# Fitting a nanobody to a RelE/ParE family toxin

One isoleucine, on a strand of the target, lies within reach of every binding loop of the starting nanobody. The target is a RelE/ParE family toxin from a type II toxin-antitoxin system of Lactobacillus gasseri, and the site combines that strand with neighbouring helices and loops.

Target sequence: MSYLKKNCKKIIDRLDEFSAASNLSEIPSDPPPRCHPLTGNLNNKFAVDVSGNYRMIFEGYDKNDKLSIKKSEIVTIQIVAIDDYH

Starting nanobody: QVKLQESGGGLVQPGESLTLSCAVSVRPLRIDINGWYRQAPGKQREMVASIIVVGNTDYLDSVKGRFTVSRDNTKNTVKLQMNSLKPEDTAIYYCNAIKLKIHGSEDYWGQGTQVTVSS

In silico complex, binder last:
């Protein structure tokens, strides 16, 4: 999957664009990056667009390194999937 | 605290293989991206391979098909299998770890291990 091999750099570049943000609530929900919570079997997770049809799915953590679902508390993340959301 | 220790470097002949290993310790164990970089004398450091914690990989074009990066999440180790080594692969190889943060990222580097492919 040569296309997927390029996504490491794009993920880093996307998050570097957000370096001025203090927490996840300051990352735009409009495209791009279209940061938004997920539902269903991906409940308590978030996504941002990384390229074309691909997105990064991640969990958020607060300043005490505890899992959080509140964007305003989230200051670090953990990647859980790279996904084609169509 | 994140600490990285590379091992597996050495002197080999062209066409031979080496496996580099990187022990990654962190508290908590939440590194998102690992990479291998190399730097030859007089050249800028370049990314050789990267792997996202969920398995996606990228490679420098000149090493595709010869090098394979892998990560064992249970042992928190990262490996670089280097096959068909060439003299131009001679460099110091560095393990890299990135913890993603909304407010920037945290990059961690090992001390490097020398790989020398005789001419």
């Amino acid at each position: 999957m040569s296309y997927l091999k390029k996504n490491c750099k794009k993920i880093i570049d996307r998050l570097d664009e957000f370096s001025a943000a203090s927490n996840l609530s300051e990352i735009p929900s409009d495209p791009p990056p279209r940061c938004h919570p997920l539902t269903g079997n991906l409940n308590n997770k978030f996504a941002v667009d990384v390229s074309g049809n691909y997105r990064m799915i991640f969990e958020g953590y607060d300043k005490n390194d505890k899992l959080s679902i509140k964007k305003s508390e989230i200051v670090t993340i953990q990647i859980v999937a790279i996904d084609d959301y169509h | 605290q994140v600490k990285l220790q590379e091992s597996g470097g050495g002197l080999v002949q062209p066409g031979e293989s080496l496996t580099l290993s990187c022990a990654v310790s962190v508290r908590p164990l939440r590194i998102d991206i690992n990479g291998w970089y190399r730097q030859a004398p007089g050249k800028q450091r370049e990314m050789v391979a990267s792997i996202i914690v969920v398995g996606n990989t990228d490679y420098l074009d000149s090493v595709k098909g010869r090098f394979t990066v892998s990560r064992d999440n249970t042992k928190n180790t990262v490996k670089l299998q280097m096959n068909s080594l060439k003299p131009e692969d001679t460099a110091i190889y560095y393990c890299n770890a990135i913890k993603l943060k909304i407010h920037g990222s945290e990059d961690y580097w090992g001390q490097g291990t020398q790989v020398t492919v005789s001419s």

All structures here are computed, and every effect on binding is a judgement of a modelled interface, with nothing measured. Numbering runs sequentially along each chain and follows no antibody scheme. The isoleucine in question is the target's Ile79. Each trial makes one replacement in the nanobody and is compared with the current lead, which gives way only to an improvement.

## Asparagine 56 to tryptophan

Asn56, in CDR2, only grazes the target's Leu4 and Ile82. The tryptophan substitution is predicted to be neutral for affinity. The ring lies against Cys8, Ile11 and Ile82 of the target, so there is room for bulk, but filling it brings no evident reward.

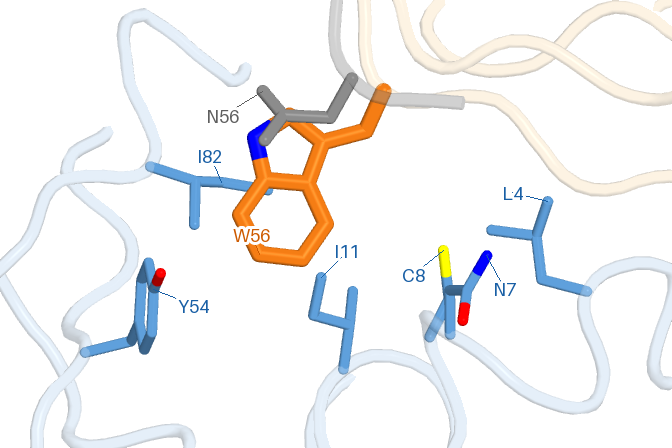
Asparagine 56 to tryptophan near the target's Cys8, Ile11 and Ile82, with the old side chain gray, the new one orange and target residues blue. Dashes in these pictures mark polar contacts in a single prediction; the text follows the consensus of the predictions, so the two can differ.

## Leucine 100 to arginine

Leu100, in CDR3, rests on the target's Ile11, Leu15, Ile77 and Ile79. Once arginine is introduced, the nanobody is predicted to be a far weaker binder. No reliable pose emerges, probably because a charge is costly to bury among these hydrocarbon side chains.

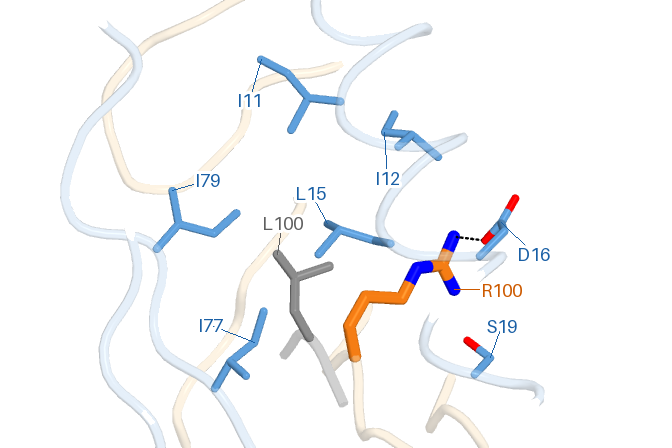
Leucine 100 to arginine, with the target's Ile11, Leu15, Ile77 and Ile79.

## Isoleucine 102 to leucine

Further along CDR3, Ile102 touches the target's Asn23, Leu24, Ile27 and Val75, and shares a backbone hydrogen bond with Val75. With leucine in place, the target is engaged about as well as before in the model. Leucine keeps that bond and reaches the target's Phe18 and Ala21, among others, suggesting that either isomer suits this pocket.

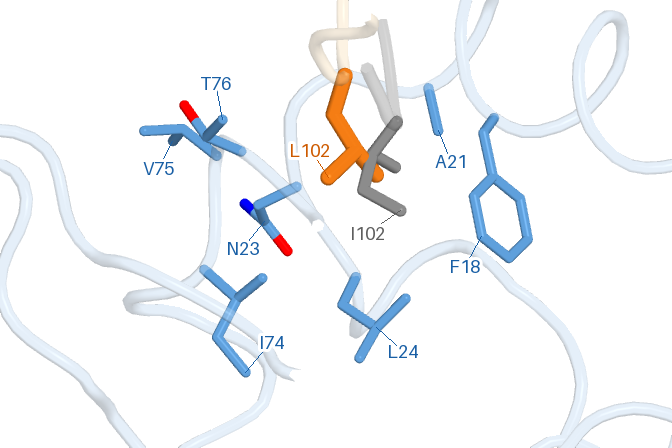
Isoleucine 102 to leucine, with the target's Phe18, Ala21, Leu24 and Val75.

## Aspartate 32 to serine

Asp32, in CDR1, sits against the target's strand, hydrogen bonding to Gln78 and the backbone of Ile79. All told, the serine variant is predicted to bind more strongly, and it becomes the current lead. Serine bonds to the backbone of both Ile77 and Ile79, and the nanobody's Ile31 gains a backbone bond to Gln78, although its Arg30 loses a salt bridge to the target's Asp65. A small hydroxyl probably fits against the strand more comfortably than a carboxylate that must shed its water.

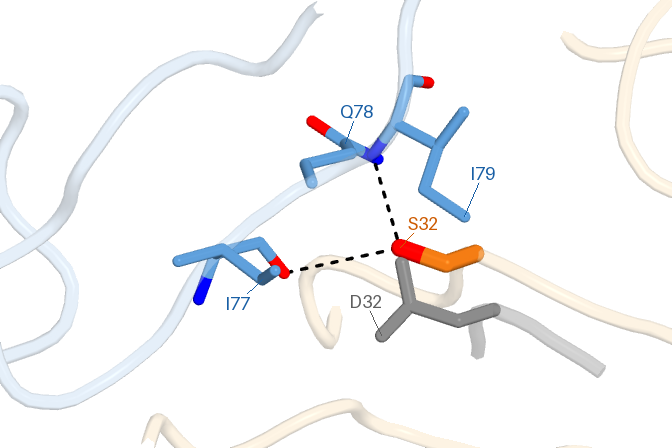
Aspartate 32 to serine, with the target's Ile77, Gln78 and Ile79.

## Lysine 99 to tyrosine

Lys99, in CDR3, forms a salt bridge with the target's Asp65 and leans on Thr76. Against this target, tyrosine makes for an essentially unchanged binder in the prediction. It keeps the Thr76 contact while the nanobody's Arg30 takes over Asp65, which may explain why the lysine is dispensable.

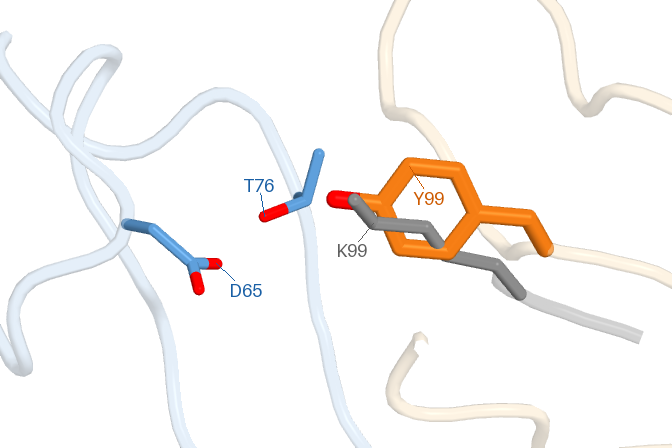
Lysine 99 to tyrosine, with the target's Asp65 and Thr76.

## Serine 32 to leucine

The lead's Ser32 hydrogen bonds to the backbone of the target's Ile77 and Ile79. The leucine substitution sharply reduces predicted affinity, and the complex cannot be modelled with confidence. Leucine's side chain offers no hydrogen bond and is probably too bulky this close to the strand. Serine stays.

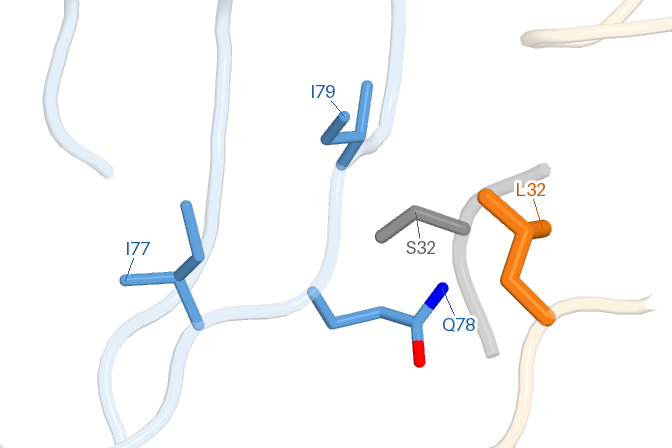
Serine 32 to leucine, with the target's Ile77, Gln78 and Ile79.

## Isoleucine 52 to arginine

Ile52, in CDR2, nestles against the target's Leu4, Cys8 and Ile79. Once arginine is introduced, the nanobody is expected to bind much more weakly. There is no dependable pose to inspect, but a long, charged side chain seems a poor match for this nonpolar patch.

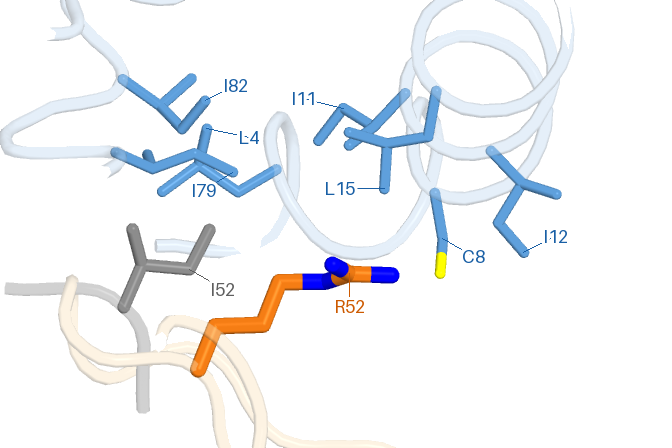
Isoleucine 52 to arginine, with the target's Leu4, Cys8, Ile11 and Ile79.

## Isoleucine 102 to tyrosine

In the current lead, Ile102 is surrounded by the target's Ala21, Asn23, Leu24, Ile74 and Val75. With tyrosine in place, modelled engagement is far worse, and the nanobody finds no convincing position. A pocket that accepts leucine may be too tight for a rigid ring tipped with a hydroxyl.

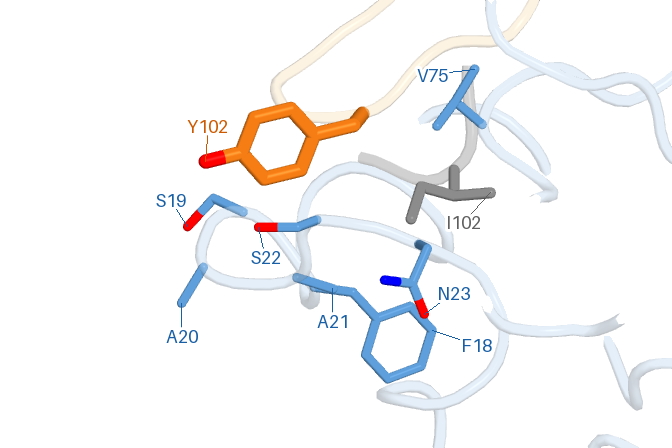
Isoleucine 102 to tyrosine, with the variant laid onto the earlier design's pose beside the target's Phe18, Ala21, Asn23 and Val75.

## Isoleucine 31 to leucine

Ile31, in CDR1, contributes a hydrogen bond from its backbone to the target's Gln78. All told, the leucine variant is predicted to bind no differently. Leucine lies against the target's Tyr61, Asp65 and Thr76, perhaps just trading the bond for packing of similar value.

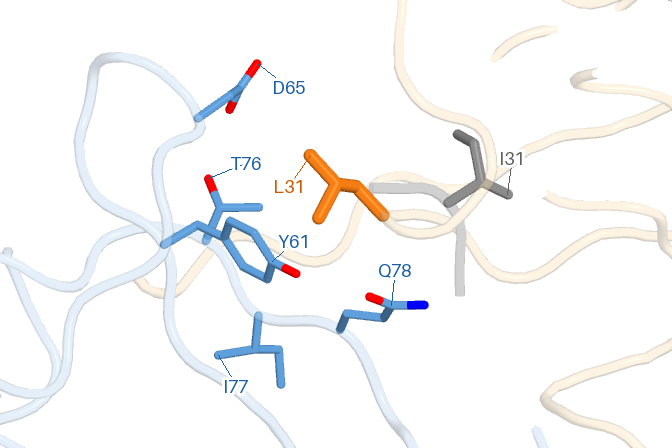
Isoleucine 31 to leucine, with the target's Tyr61, Asp65, Thr76 and Gln78.

## Asparagine 56 to proline

Asn56 makes only glancing contact with the target's Ile82. Proline makes for a better predicted binder and joins Ser32 in the current lead. It packs against Ile11 and Ile82, and the pose shifts. The nanobody's Arg30 now bonds to Tyr61 and pairs with Asp65, which Lys99 releases, while Ser32 gains a bond to Gln78. Tryptophan reached the same isoleucines without benefit, so the gain may come from proline's restraint of the loop and the altered seating.

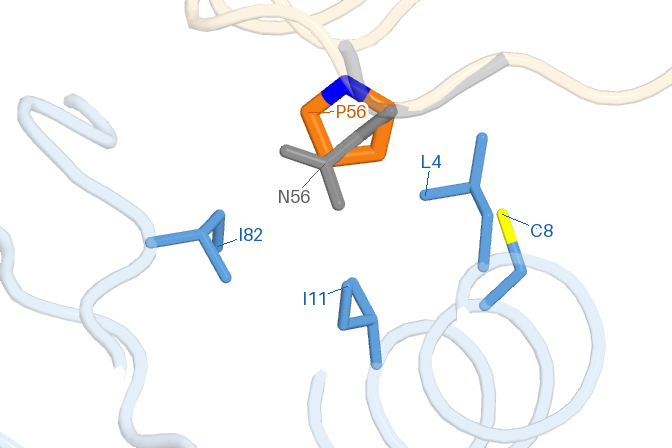
Asparagine 56 to proline, with the old binder laid onto the new pose beside the target's Leu4, Cys8, Ile11 and Ile82.

## Threonine 57 to leucine

Next door, Thr57 just brushes the target's Cys8. The leucine substitution leaves computed affinity about the same. Leucine covers Cys8, Ile11 and Ile12, but the nanobody's Ile52 loses its hold on Ile11 and Ile79, so gains and losses may cancel.

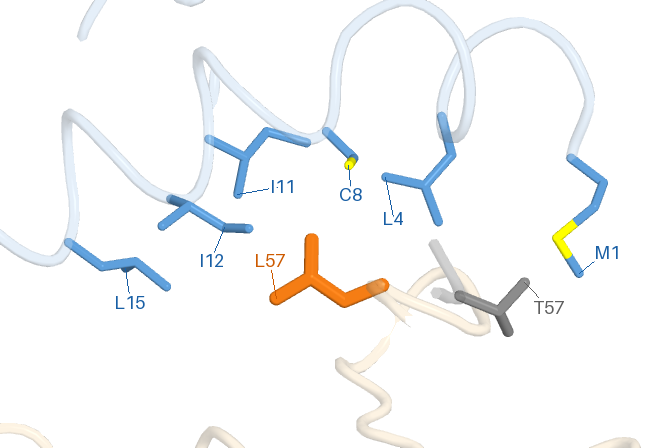
Threonine 57 to leucine, with the target's Cys8, Ile11 and Ile12.

## Leucine 100 to isoleucine

Leu100 now contacts the target's Leu15, Ile77 and Ile79, and pairs its backbone with Ile77. Once isoleucine is introduced, predicted binding is neither tighter nor weaker. The Ile79 contact goes, but the rest remains, and the exact branching appears to matter little.

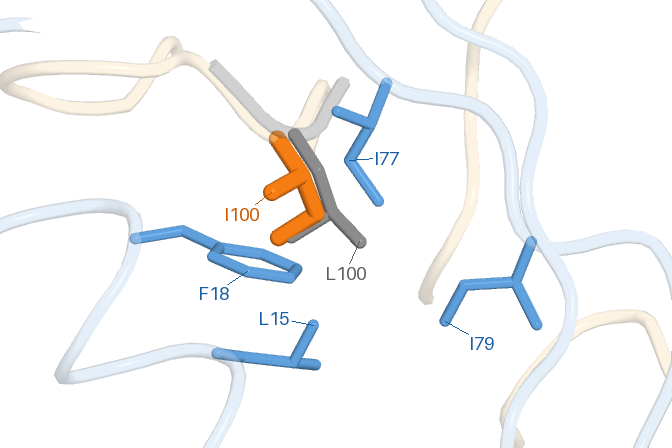
Leucine 100 to isoleucine, with the target's Leu15, Ile77 and Ile79.

## Valine 53 to isoleucine

Val53, in CDR2, scarcely reaches the target's Gln78 and Ile79. With isoleucine in place, the modelled nanobody engages the target about as well as the current lead does. The longer side chain settles on Ile79, apparently too small an addition to matter.

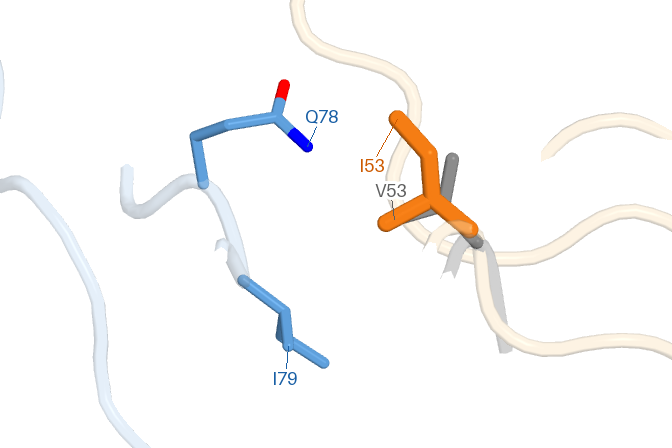
Valine 53 to isoleucine, with the target's Gln78 and Ile79.

## Valine 54 to glycine

Val54, also in CDR2, lies along the target's strand from Ile79 through Ile82. All told, the glycine variant is predicted to bind more strongly, and it is carried forward with Ser32 and Pro56. The side-chain packing gives way to a backbone hydrogen bond with Ile82. Glycine probably lets the loop approach more closely, or adopt a shape that valine resists.

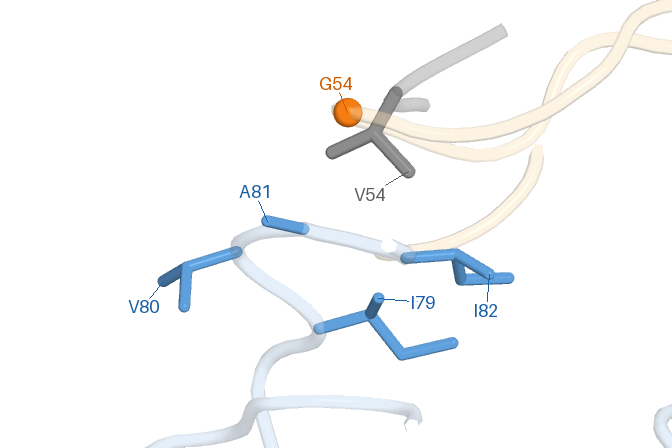
Valine 54 to glycine, with the target's Ile79, Val80, Ala81 and Ile82.

## Isoleucine 33 to phenylalanine

Ile33, in CDR1, rests on the target's Tyr3. Phenylalanine makes for a worse binder in the model. The ring finds no lasting contact with the target, and the nanobody's Arg30 comes off Thr76. The larger residue may disturb how CDR1 sits, though the contacts do not settle the cause.

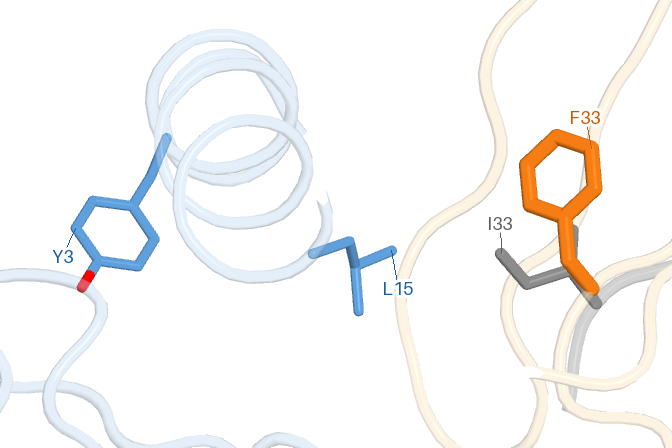
Isoleucine 33 to phenylalanine, with the target's Tyr3 and Leu15.

## Isoleucine 102 to leucine in the current lead

Ile102 is now enclosed by the target's Phe18, the stretch from Ala21 to Leu24, and Ile74, Val75 and Ile77. The leucine substitution is again predicted to be neutral. Leucine touches somewhat less of the pocket but keeps Phe18, Leu24 and the backbone bond to Val75, which seems to be enough.

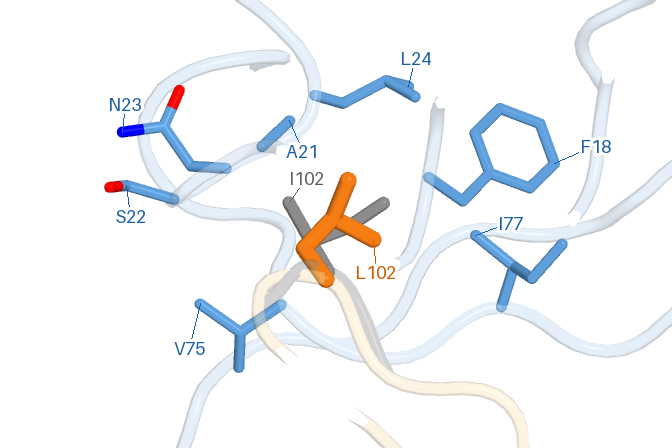
Isoleucine 102 to leucine, with the target's Phe18, Ala21, Leu24, Val75 and Ile77.

## Isoleucine 102 to histidine

The lead retains Ile102, set between the target's Phe18, Leu24 and Val75. Once histidine is introduced, the nanobody becomes a weaker binder in the prediction. The backbone bond to Val75 survives, but packing shrinks to Ser22 and Val75, and the nanobody's His103 loses its backbone bond to Phe18. As with tyrosine, a flat, polar ring seems ill suited to this pocket.

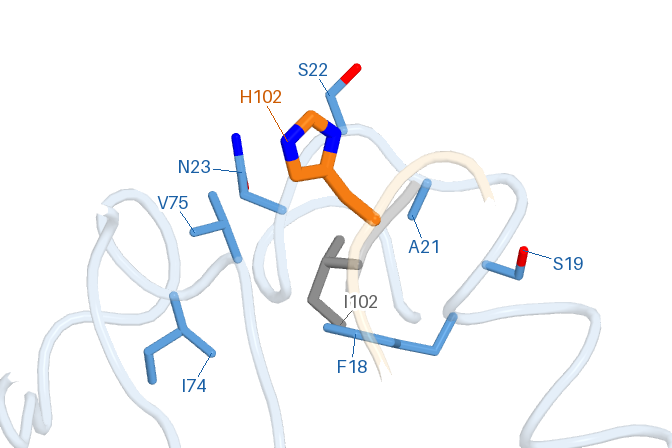
Isoleucine 102 to histidine, with the target's Phe18, Ser22 and Val75.

## Leucine 100 to tyrosine

Leu100 bridges the target's helical Leu15 and the strand's Ile77 and Ile79. With tyrosine in place, predicted engagement is about equal to the current lead's, so leucine stays. Tyrosine lies along Leu15, Asp16 and Ser19 and hydrogen bonds to Asp16, while both it and the nanobody's Ser32 lose their strand contacts. New helix contacts probably offset those losses, a compromise that arginine apparently could not reach.

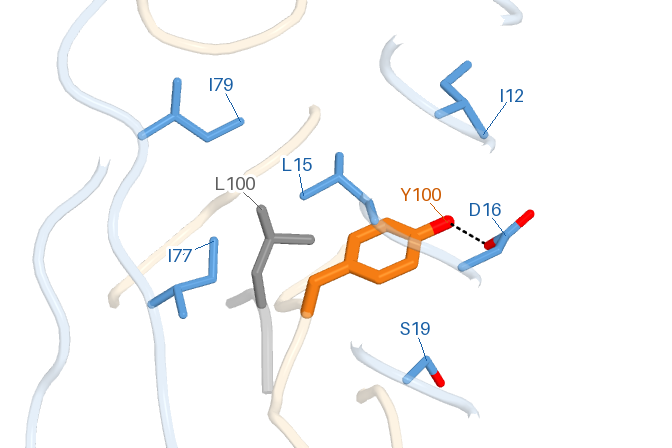
Leucine 100 to tyrosine, with the target's Leu15, Asp16, Ser19 and Ile77.

## The final design

The best design combines aspartate 32 to serine, asparagine 56 to proline and valine 54 to glycine. It is predicted to bind far better than the starting nanobody, and its interface is modelled with confidence.

Final nanobody: QVKLQESGGGLVQPGESLTLSCAVSVRPLRISINGWYRQAPGKQREMVASIIVGGPTDYLDSVKGRFTVSRDNTKNTVKLQMNSLKPEDTAIYYCNAIKLKIHGSEDYWGQGTQVTVSS

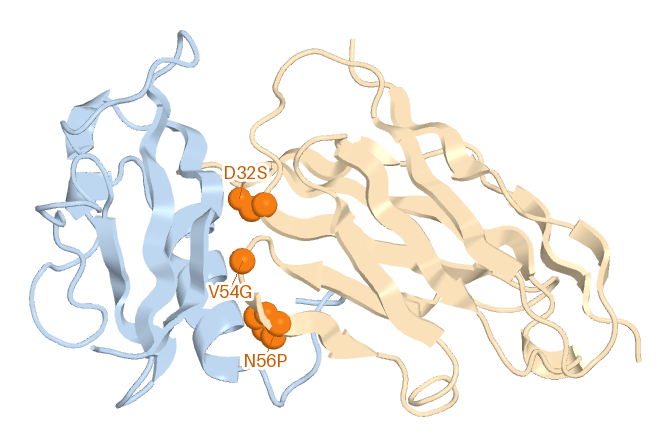
The whole final complex, with the target pale blue, the binder pale orange and the side chains that differ from the start as orange spheres.

## What this target wants

The predictions favor a binder that meets the backbone of the target's strand from Val75 to Ile82 and covers the hydrophobic surface beside it. The nanobody's Ile102 and Leu100 bond to Val75 and Ile77, Ser32 to Ile79, and Gly54 to Ile82. Small residues do best at two of these points, serine at 32 and glycine at 54, while proline at 56 seems to help seat CDR2.

For packing, the models favor isoleucine at binder positions 33 and 52, and isoleucine or leucine at 102, in the pocket by the target's Phe18 and Leu24. Position 100 accepts leucine, isoleucine or tyrosine. At the edge, the nanobody's Arg30 pairs with the target's Asp65 and Tyr61, though it was never varied itself.

The replacements to avoid, on these predictions, are arginine at 52 or 100, leucine or a return to aspartate at 32, phenylalanine at 33, and tyrosine or histidine at 102. Extra hydrophobic contact at 31, 53 or 57, or tryptophan at 56, brings no clear computed gain. Close fit to the strand appears to matter more than added bulk.